Client: The target is an anti-sigma factor antagonist from an Acidobacteriota bacterium, possibly a single domain of it.

Target sequence: MSLSIEIRQIEVVVVLELAGRLSVLEPEVKQIARRLIERGARFFIINLANVSYLDNFGLGQLCWIYTVVRNRGGDMKLLKPTPRIKQLLNITKLDTVFESCDREADAIASMPVVRTSVSV

Starting minibinder: MNEKDIKEFKKLYKLIKEDEELIAIYGEEFFRLYSRILKSGDISEEEIEILDDMFAFVLFRYLKMKKQ

This is the structural model for those sequences.
């Protein structure tokens, strides 16, 4: 099994649509995020609705993205984590770090880049 | 600063790496430290790559222990 990644952009927000197994194998979400960050992306939504498997390596990639975008004044939010993924976040205490949303519109609206910040 | 938390995190990593049975004792604190470090926002991109490897190592083994 592998991971598929689709990239959408909604204004300044990048949505990574993940499907399959978020793990160490290619393509790596971290590497895609790194390239987007190098080109100026700062606000990410990671859609986990279709992620059937998440392990320690996949979770580490999410931690890396979070740290890097926060260091550069951005933010990262999770969208539609499954019950299994929520359990993993709780075990690792990462549910205190990552904000998770059930609706994409809520994730976008909660970004600190709201129109007033970006339009200036 | 999170320097004290990073130092303690690395100390727990080393203990667990040398004796994986200690993960039952220190695993939860290890994850609390990691989460606190990430929330602080005061960690370099180079440092997070190092800590990520340690996190991945411990988490894999923690989950394995819990399955037993």
């Amino acid at each position: 099994m592998s991971l598929s990644i689709e990239i959408r952009q909604i204004e300044v927000v990048v949505v990574l649509e993940l499907a399959g197994r978020l793990s160490v194998l290619e393509p790596e979400v971290k590497q895609i995020a790194r390239r987007l960050i190098e080109r100026g992306a700062r606000f990410f939504i990671i859609n986990l609705a279709n992620v059937s498997y998440l392990d320690n390596f996949g979770l580490g990639q999410l931690c890396w993205i979070y740290t890097v975008v926060r260091n550069r004044g951005g933010d990262m939010k999770l969208l539609k984590p499954t019950p299994r993924i929520k359990q993993l976040l709780n075990i690792t205490k990462l549910d205190t770090v990552f904000e998770s949303c059930d609706r994409e519109a809520d994730a976008i609206a909660s970004m600190p880049v709201v129109r007033t910040s970006v339009s200036v | 600063m999170n320097e004290k938390d990073i130092k303690e995190f690395k100390k727990l990593y080393k203990l667990i790496k040398e004796d994986e049975e200690l993960i039952a004792i220190y695993g939860e604190e290890f994850f609390r430290l990691y989460s606190r470090i990430l929330k602080s926002g005061d960690i370099s991109e180079e440092e997070i790559e190092i800590l990520d490897d340690m996190f991945a190592f411990v988490l894999f083994r923690y989950l394995k222990m819990k399955k037993q």

What does the site look like?

Consultant: It is mostly helical. Target L59, C63, W64, V68, L88, I91, L94 and V97 offer nonpolar surface, with polar N56, N71 and T92 and basic K30, R34, R72 and K93 alongside. The binder meets it with its second and third helices and the loop between them. All structures and outcomes here are predictions, with no measured affinities behind them.

Client: What does F31M/E45R do to the starting design?

Consultant: It is predicted to be strongly deleterious. Binder E45, on the third helix, lies against target V68 and forms a salt bridge with R72, whereas arginine brings positive charge near target R34 and R72. On the second helix, M31 only grazes target T92, where F31 rests. Repulsion is a plausible cause, but the substitutions are not separated. The start remains the running best.

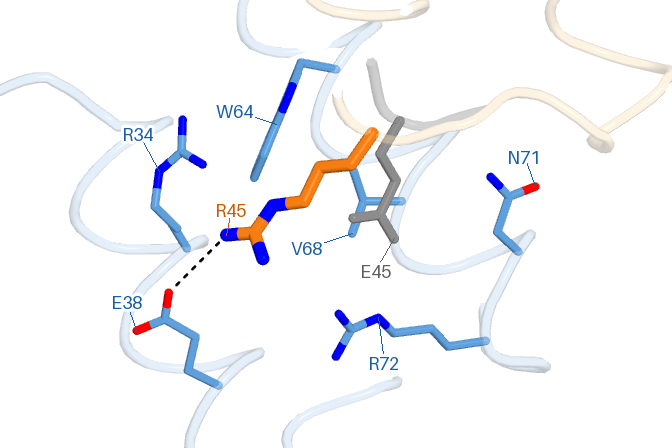
E45R near target R34, V68, N71 and R72, with the old side chain gray, the new one orange and target residues blue. Here and below, any dashes link polar atoms that lie close in one sampled model; only those that persist from model to model count as bonds in the text.

Client: How about F60T, further along the third helix?

Consultant: The predicted effect is neutral. Binder F60 only brushes target N56, while threonine's hydroxyl hydrogen-bonds to it. A new hydrogen bond may gain little when both partners can bond to water instead. The substitution is not kept.

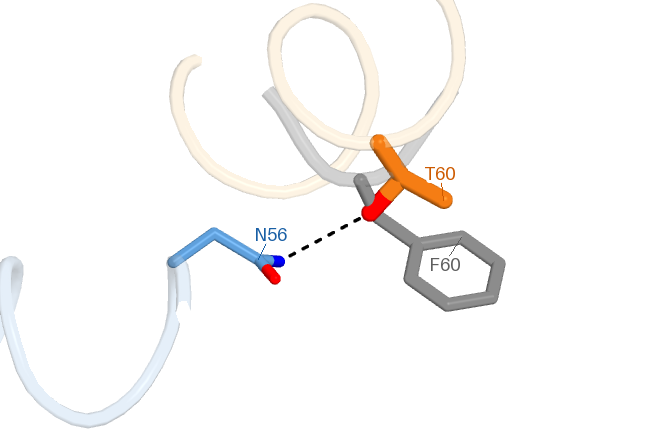
F60T beside target N56.

Client: And D42G, in the loop?

Consultant: This is a better predicted binder and becomes the running best. Binder D42 has no lasting contact with the target, but G42 makes a backbone hydrogen bond to target N71. Glycine allows backbone angles that other residues resist, which may help the loop settle.

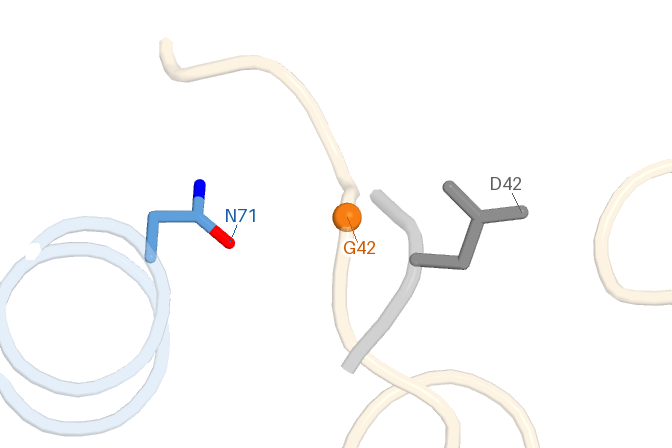
D42G beside target N71.

Client: What happens when I43Y/F55S is added?

Consultant: The modelled interface deteriorates sharply. Binder F55, on the third helix, sits against target L59 and T92, and the small, polar serine makes no steady contact. In the loop, Y43 keeps the backbone hydrogen bond to target N71 but loses isoleucine's contact with T67. Either loss could matter, and the pair is dropped.

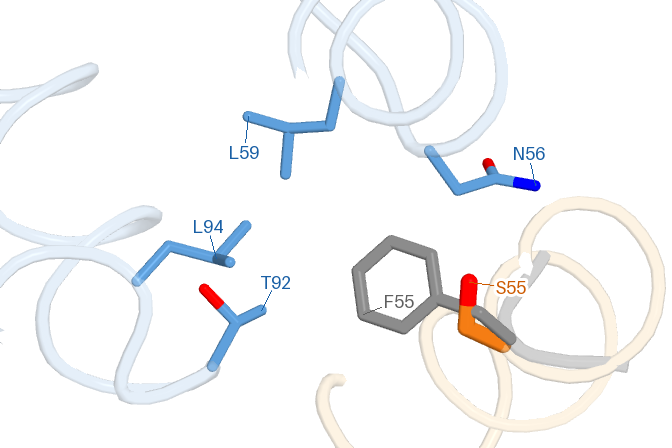
F55S with target N56, L59, T92 and L94.

Client: What about I43N by itself?

Consultant: It is a poorer predicted binder than the running best. The backbone bond to target N71 survives, but the contact with target T67 goes, and binder A56 loses touch with target F57. I infer that the side chain matters here even though the hydrogen bond comes from the main chain.

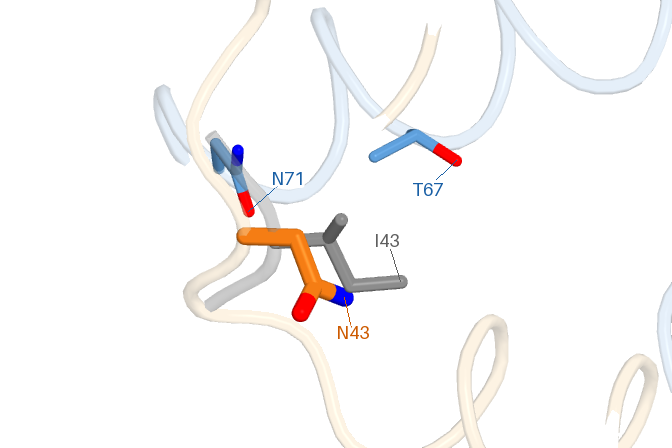
I43N with target T67 and N71.

Client: How does S35T/A56P fare?

Consultant: The predicted effect is negative, so neither is kept. Binder S35, on the second helix, hydrogen-bonds to the backbone of target T92 and K93. Threonine gives up those bonds and leans against target K93, L94 and V97. Binder P56 retains alanine's contacts with target N56 and F57, but proline tends to strain a helix. Either could be responsible.

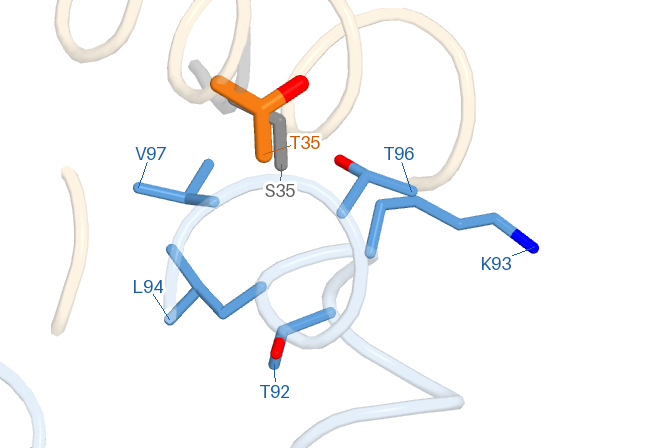
S35T among target T92, K93, L94, T96 and V97.

Client: What does E45D do?

Consultant: It is predicted to be beneficial and joins D42G in the running best. Aspartate keeps the contact with target V68 and the salt bridge to R72, and adds a hydrogen bond to N71. The shorter side chain seems to place its carboxylate where it serves both polar partners. Binder F60 also settles against target N56, while G42 loses its bond to N71.

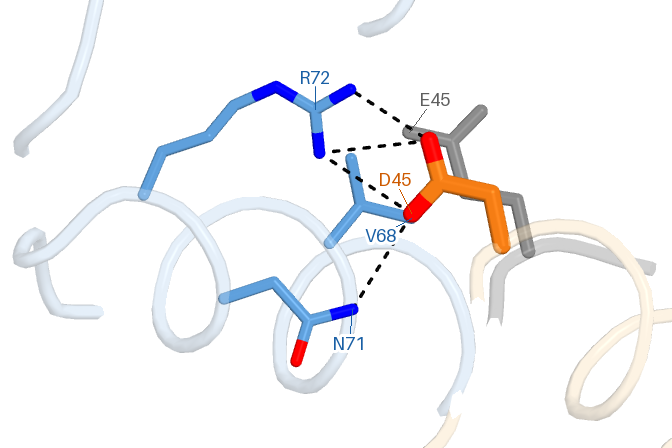
E45D with target V68, N71 and R72.

Client: And I43M on that background?

Consultant: It is a much poorer predicted binder and is set aside. Both residues make the backbone bond to target N71, and binder G42 regains its own, but binder D45 loses its contacts with target V68 and N71. Methionine is nonpolar too, so that property alone is evidently insufficient. Isoleucine's branch near the backbone may help hold the loop and nearby D45 in position.

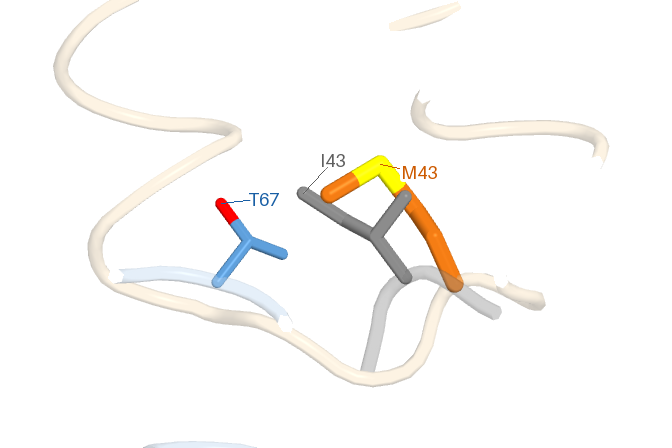
I43M near target T67.

Client: What comes of D45Y/F60D?

Consultant: The predicted effect is strongly negative. Binder Y45 still touches target V68, but it replaces the salt bridge to R72 with a hydrogen bond and loses the bond to N71. Binder D60 scarcely reaches target N56, where phenylalanine rests. The lost charge pairing is a reasonable suspect, though D60 may contribute. The running best stands.

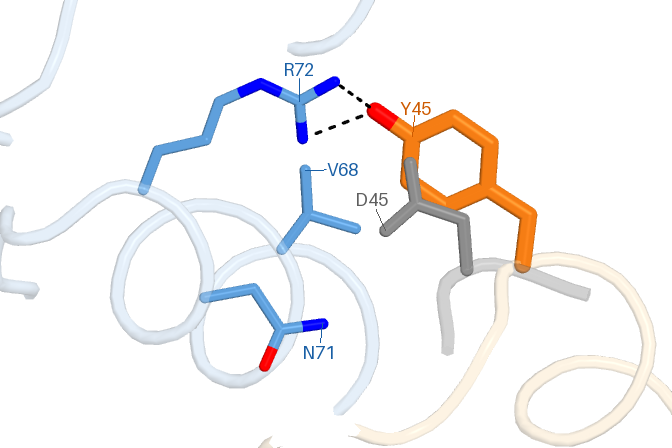
D45Y with target V68, N71 and R72.

Client: What about R32Q, on the second helix?

Consultant: It is predicted to be neutral and is not carried forward. Binder R32 sits near the like charge of target K93, and glutamine lies against that lysine without the repulsion. Long, flexible side chains can often turn away from each other, so there may be little penalty to remove.

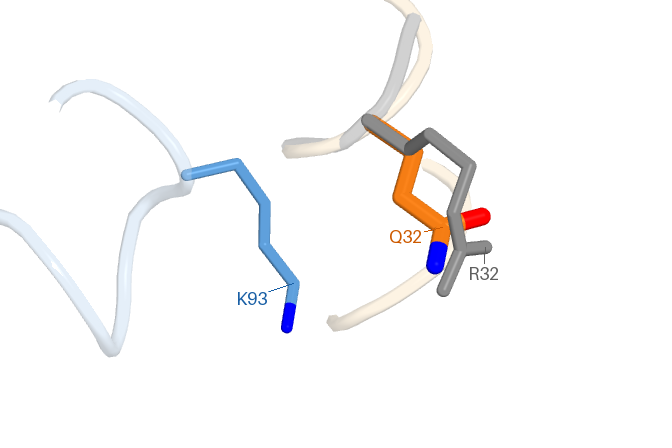
R32Q beside target K93.

Client: How does D45Q/I48S compare with the running best?

Consultant: The modelled interface deteriorates greatly, and both are discarded. Binder Q45 keeps target V68 but loses the polar links to N71 and R72. One helical turn along, binder I48 spans target W64 and T67, while serine reaches only T67. Binder E49 also loses its hydrogen bond to target W64, and binder E28 its salt bridge to target K93. Charge pairing and nonpolar cover go together, so their shares are unclear.

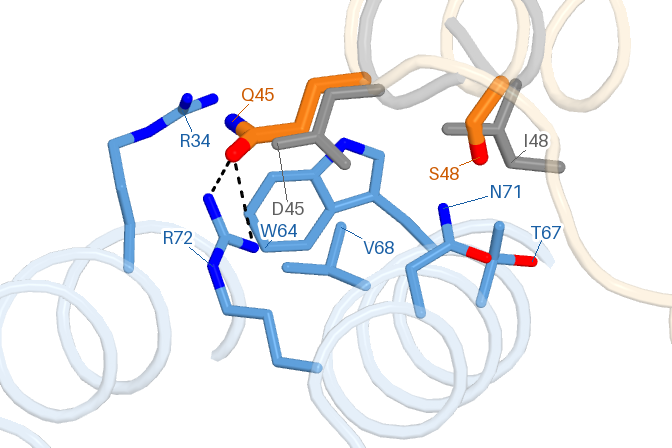
D45Q/I48S with target R34, W64, T67, V68, N71 and R72.

Client: And F55K?

Consultant: Predicted binding is poorer, so phenylalanine stays. Lysine hydrogen-bonds to the backbone of target N56 but gives up the ring's contacts with L59 and T92. Binder K39 also comes away from target V97, and binder F60 from target N56. As with serine, a polar side chain appears ill suited to this largely nonpolar patch.

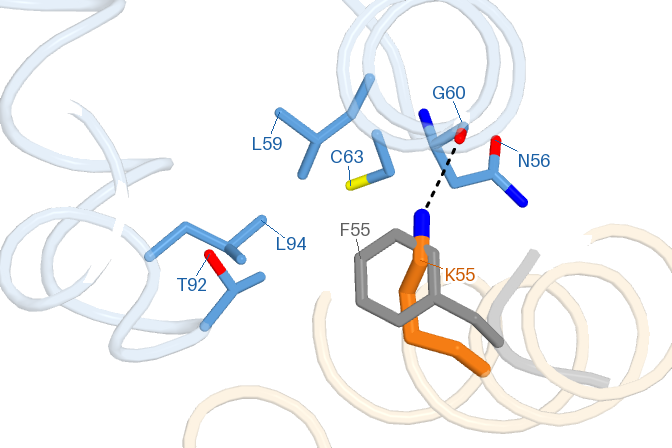
F55K among target N56, L59, G60, C63, T92 and L94.

Client: What does I43V/A56I do?

Consultant: The modelled interface improves, and both enter the running best. Binder A56 at this stage offers only a backbone hydrogen bond to target N56. Isoleucine keeps it and nestles against target N56, F57 and G60, where glycine's lack of a side chain leaves room. Binder V43 preserves the backbone bond to target N71 and, like isoleucine, branches near the backbone. The added packing is an appealing explanation, but neither substitution appears alone.

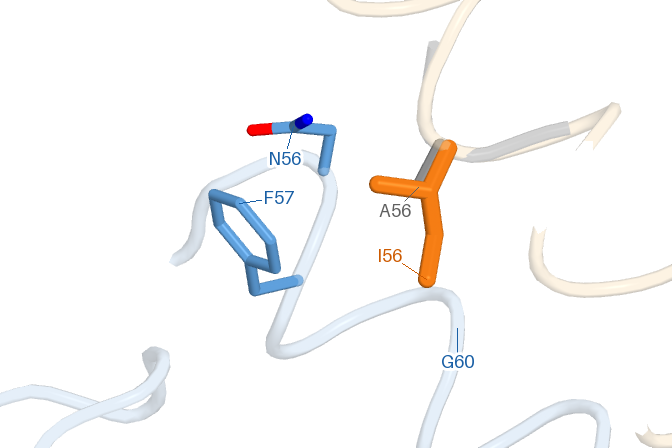
A56I with target N56, F57 and G60.

Client: How about L63Q, late in the third helix?

Consultant: The predicted effect is neutral, and leucine is retained. Binder L63 rests on target L88, while glutamine only skims L88 and N56. Binder F55 also loses contact with target G60. The leucine's contact probably lies at the rim of the interface and contributes little.

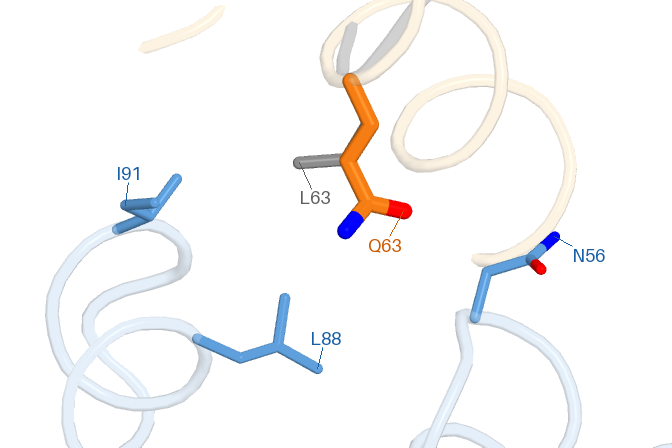
L63Q near target N56, L88 and I91.

Client: What happens with D45E/F60T?

Consultant: The pair is predicted to be highly deleterious and is dropped. Binder E45 keeps target V68 and the R72 salt bridge but loses N71, while binder T60 hydrogen-bonds to target N56. Binder F55 and I56 both lose target G60, and F55 loses L94 too. Since F60T alone is neutral and E45D alone beneficial in earlier predictions, the longer acid is the likelier cause, although the background differs.

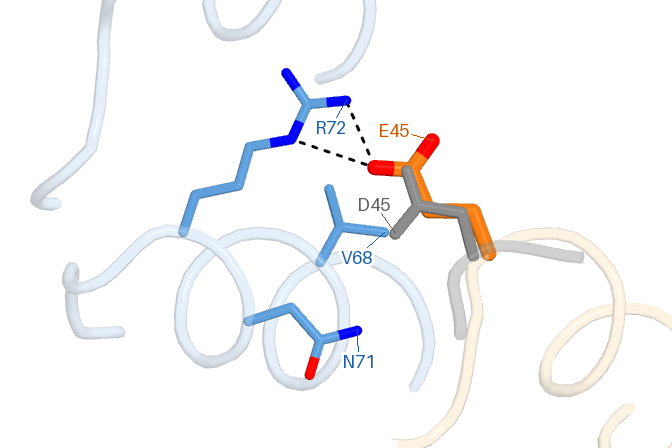
D45E with target V68, N71 and R72.

Client: And F57Y/L63Q?

Consultant: Predicted binding is about the same, so the running best stays. Binder position 57, on the third helix, makes no stable target contact as either phenylalanine or tyrosine, and binder Q63 again only grazes target L88. Binder F55 slips from target G60 and binder F60 from target N56, without evident cost.

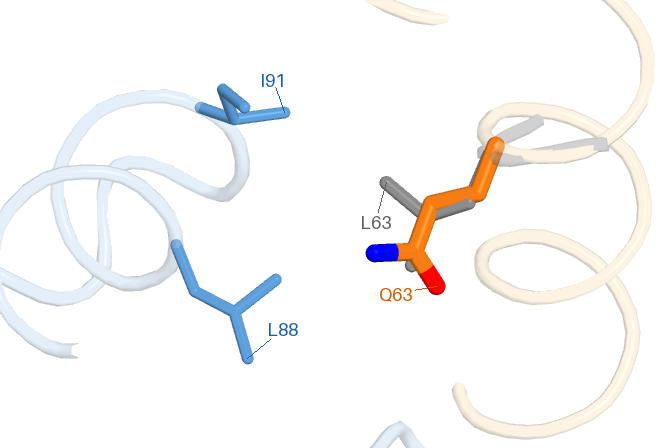
L63Q with target L88 and I91.

Client: Which design is best overall?

Consultant: The one carrying D42G/I43V/E45D/A56I. It is a far better predicted binder than the start, and its interface is modelled with confidence.

Final sequence: MNEKDIKEFKKLYKLIKEDEELIAIYGEEFFRLYSRILKSGGVSDEEIEILDDMFIFVLFRYLKMKKQ

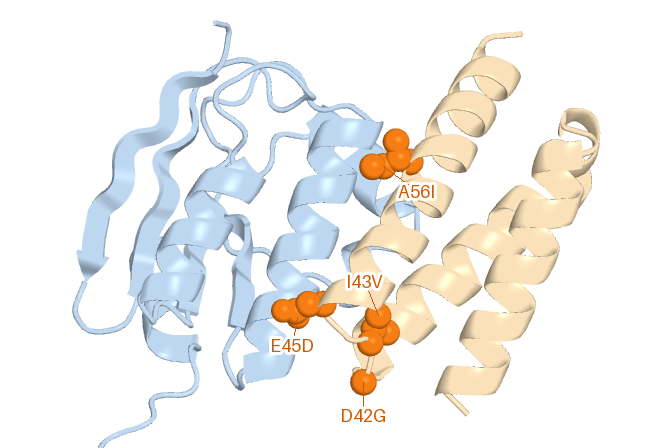
The final complex, with the target pale blue, the binder pale orange and the side chains that differ from the start as orange spheres.

Client: So what does this target want from a binder?

Consultant: The predictions favor a nonpolar face flanked by well-placed acids. Binder 45 does best as aspartate, reaching both target N71 and R72. Binder 55 suits phenylalanine against target L59, G60, T92 and L94. In the loop, glycine is preferred at 42 and a compact, branched isoleucine or valine at 43. Isoleucine at 48, covering target W64 and T67, and at 56, beside target F57 and G60, also fits, though the evidence comes from paired substitutions.

Binder E49 pairs with target K30 and R34, and binder L38 and L59 add nonpolar contact, but none of these is varied. Binder 32, 57, 60 and 63 tolerate some change.

The predictions argue against lysine at 55, asparagine or methionine at 43, and lengthening the acid at 45. With less certainty, they disfavor neutral or positive residues at 45, serine at 48 or 55, tyrosine at 43, and S35T combined with proline at 56. Above all, they favor keeping nonpolar packing at 55 over trading it for a hydrogen bond.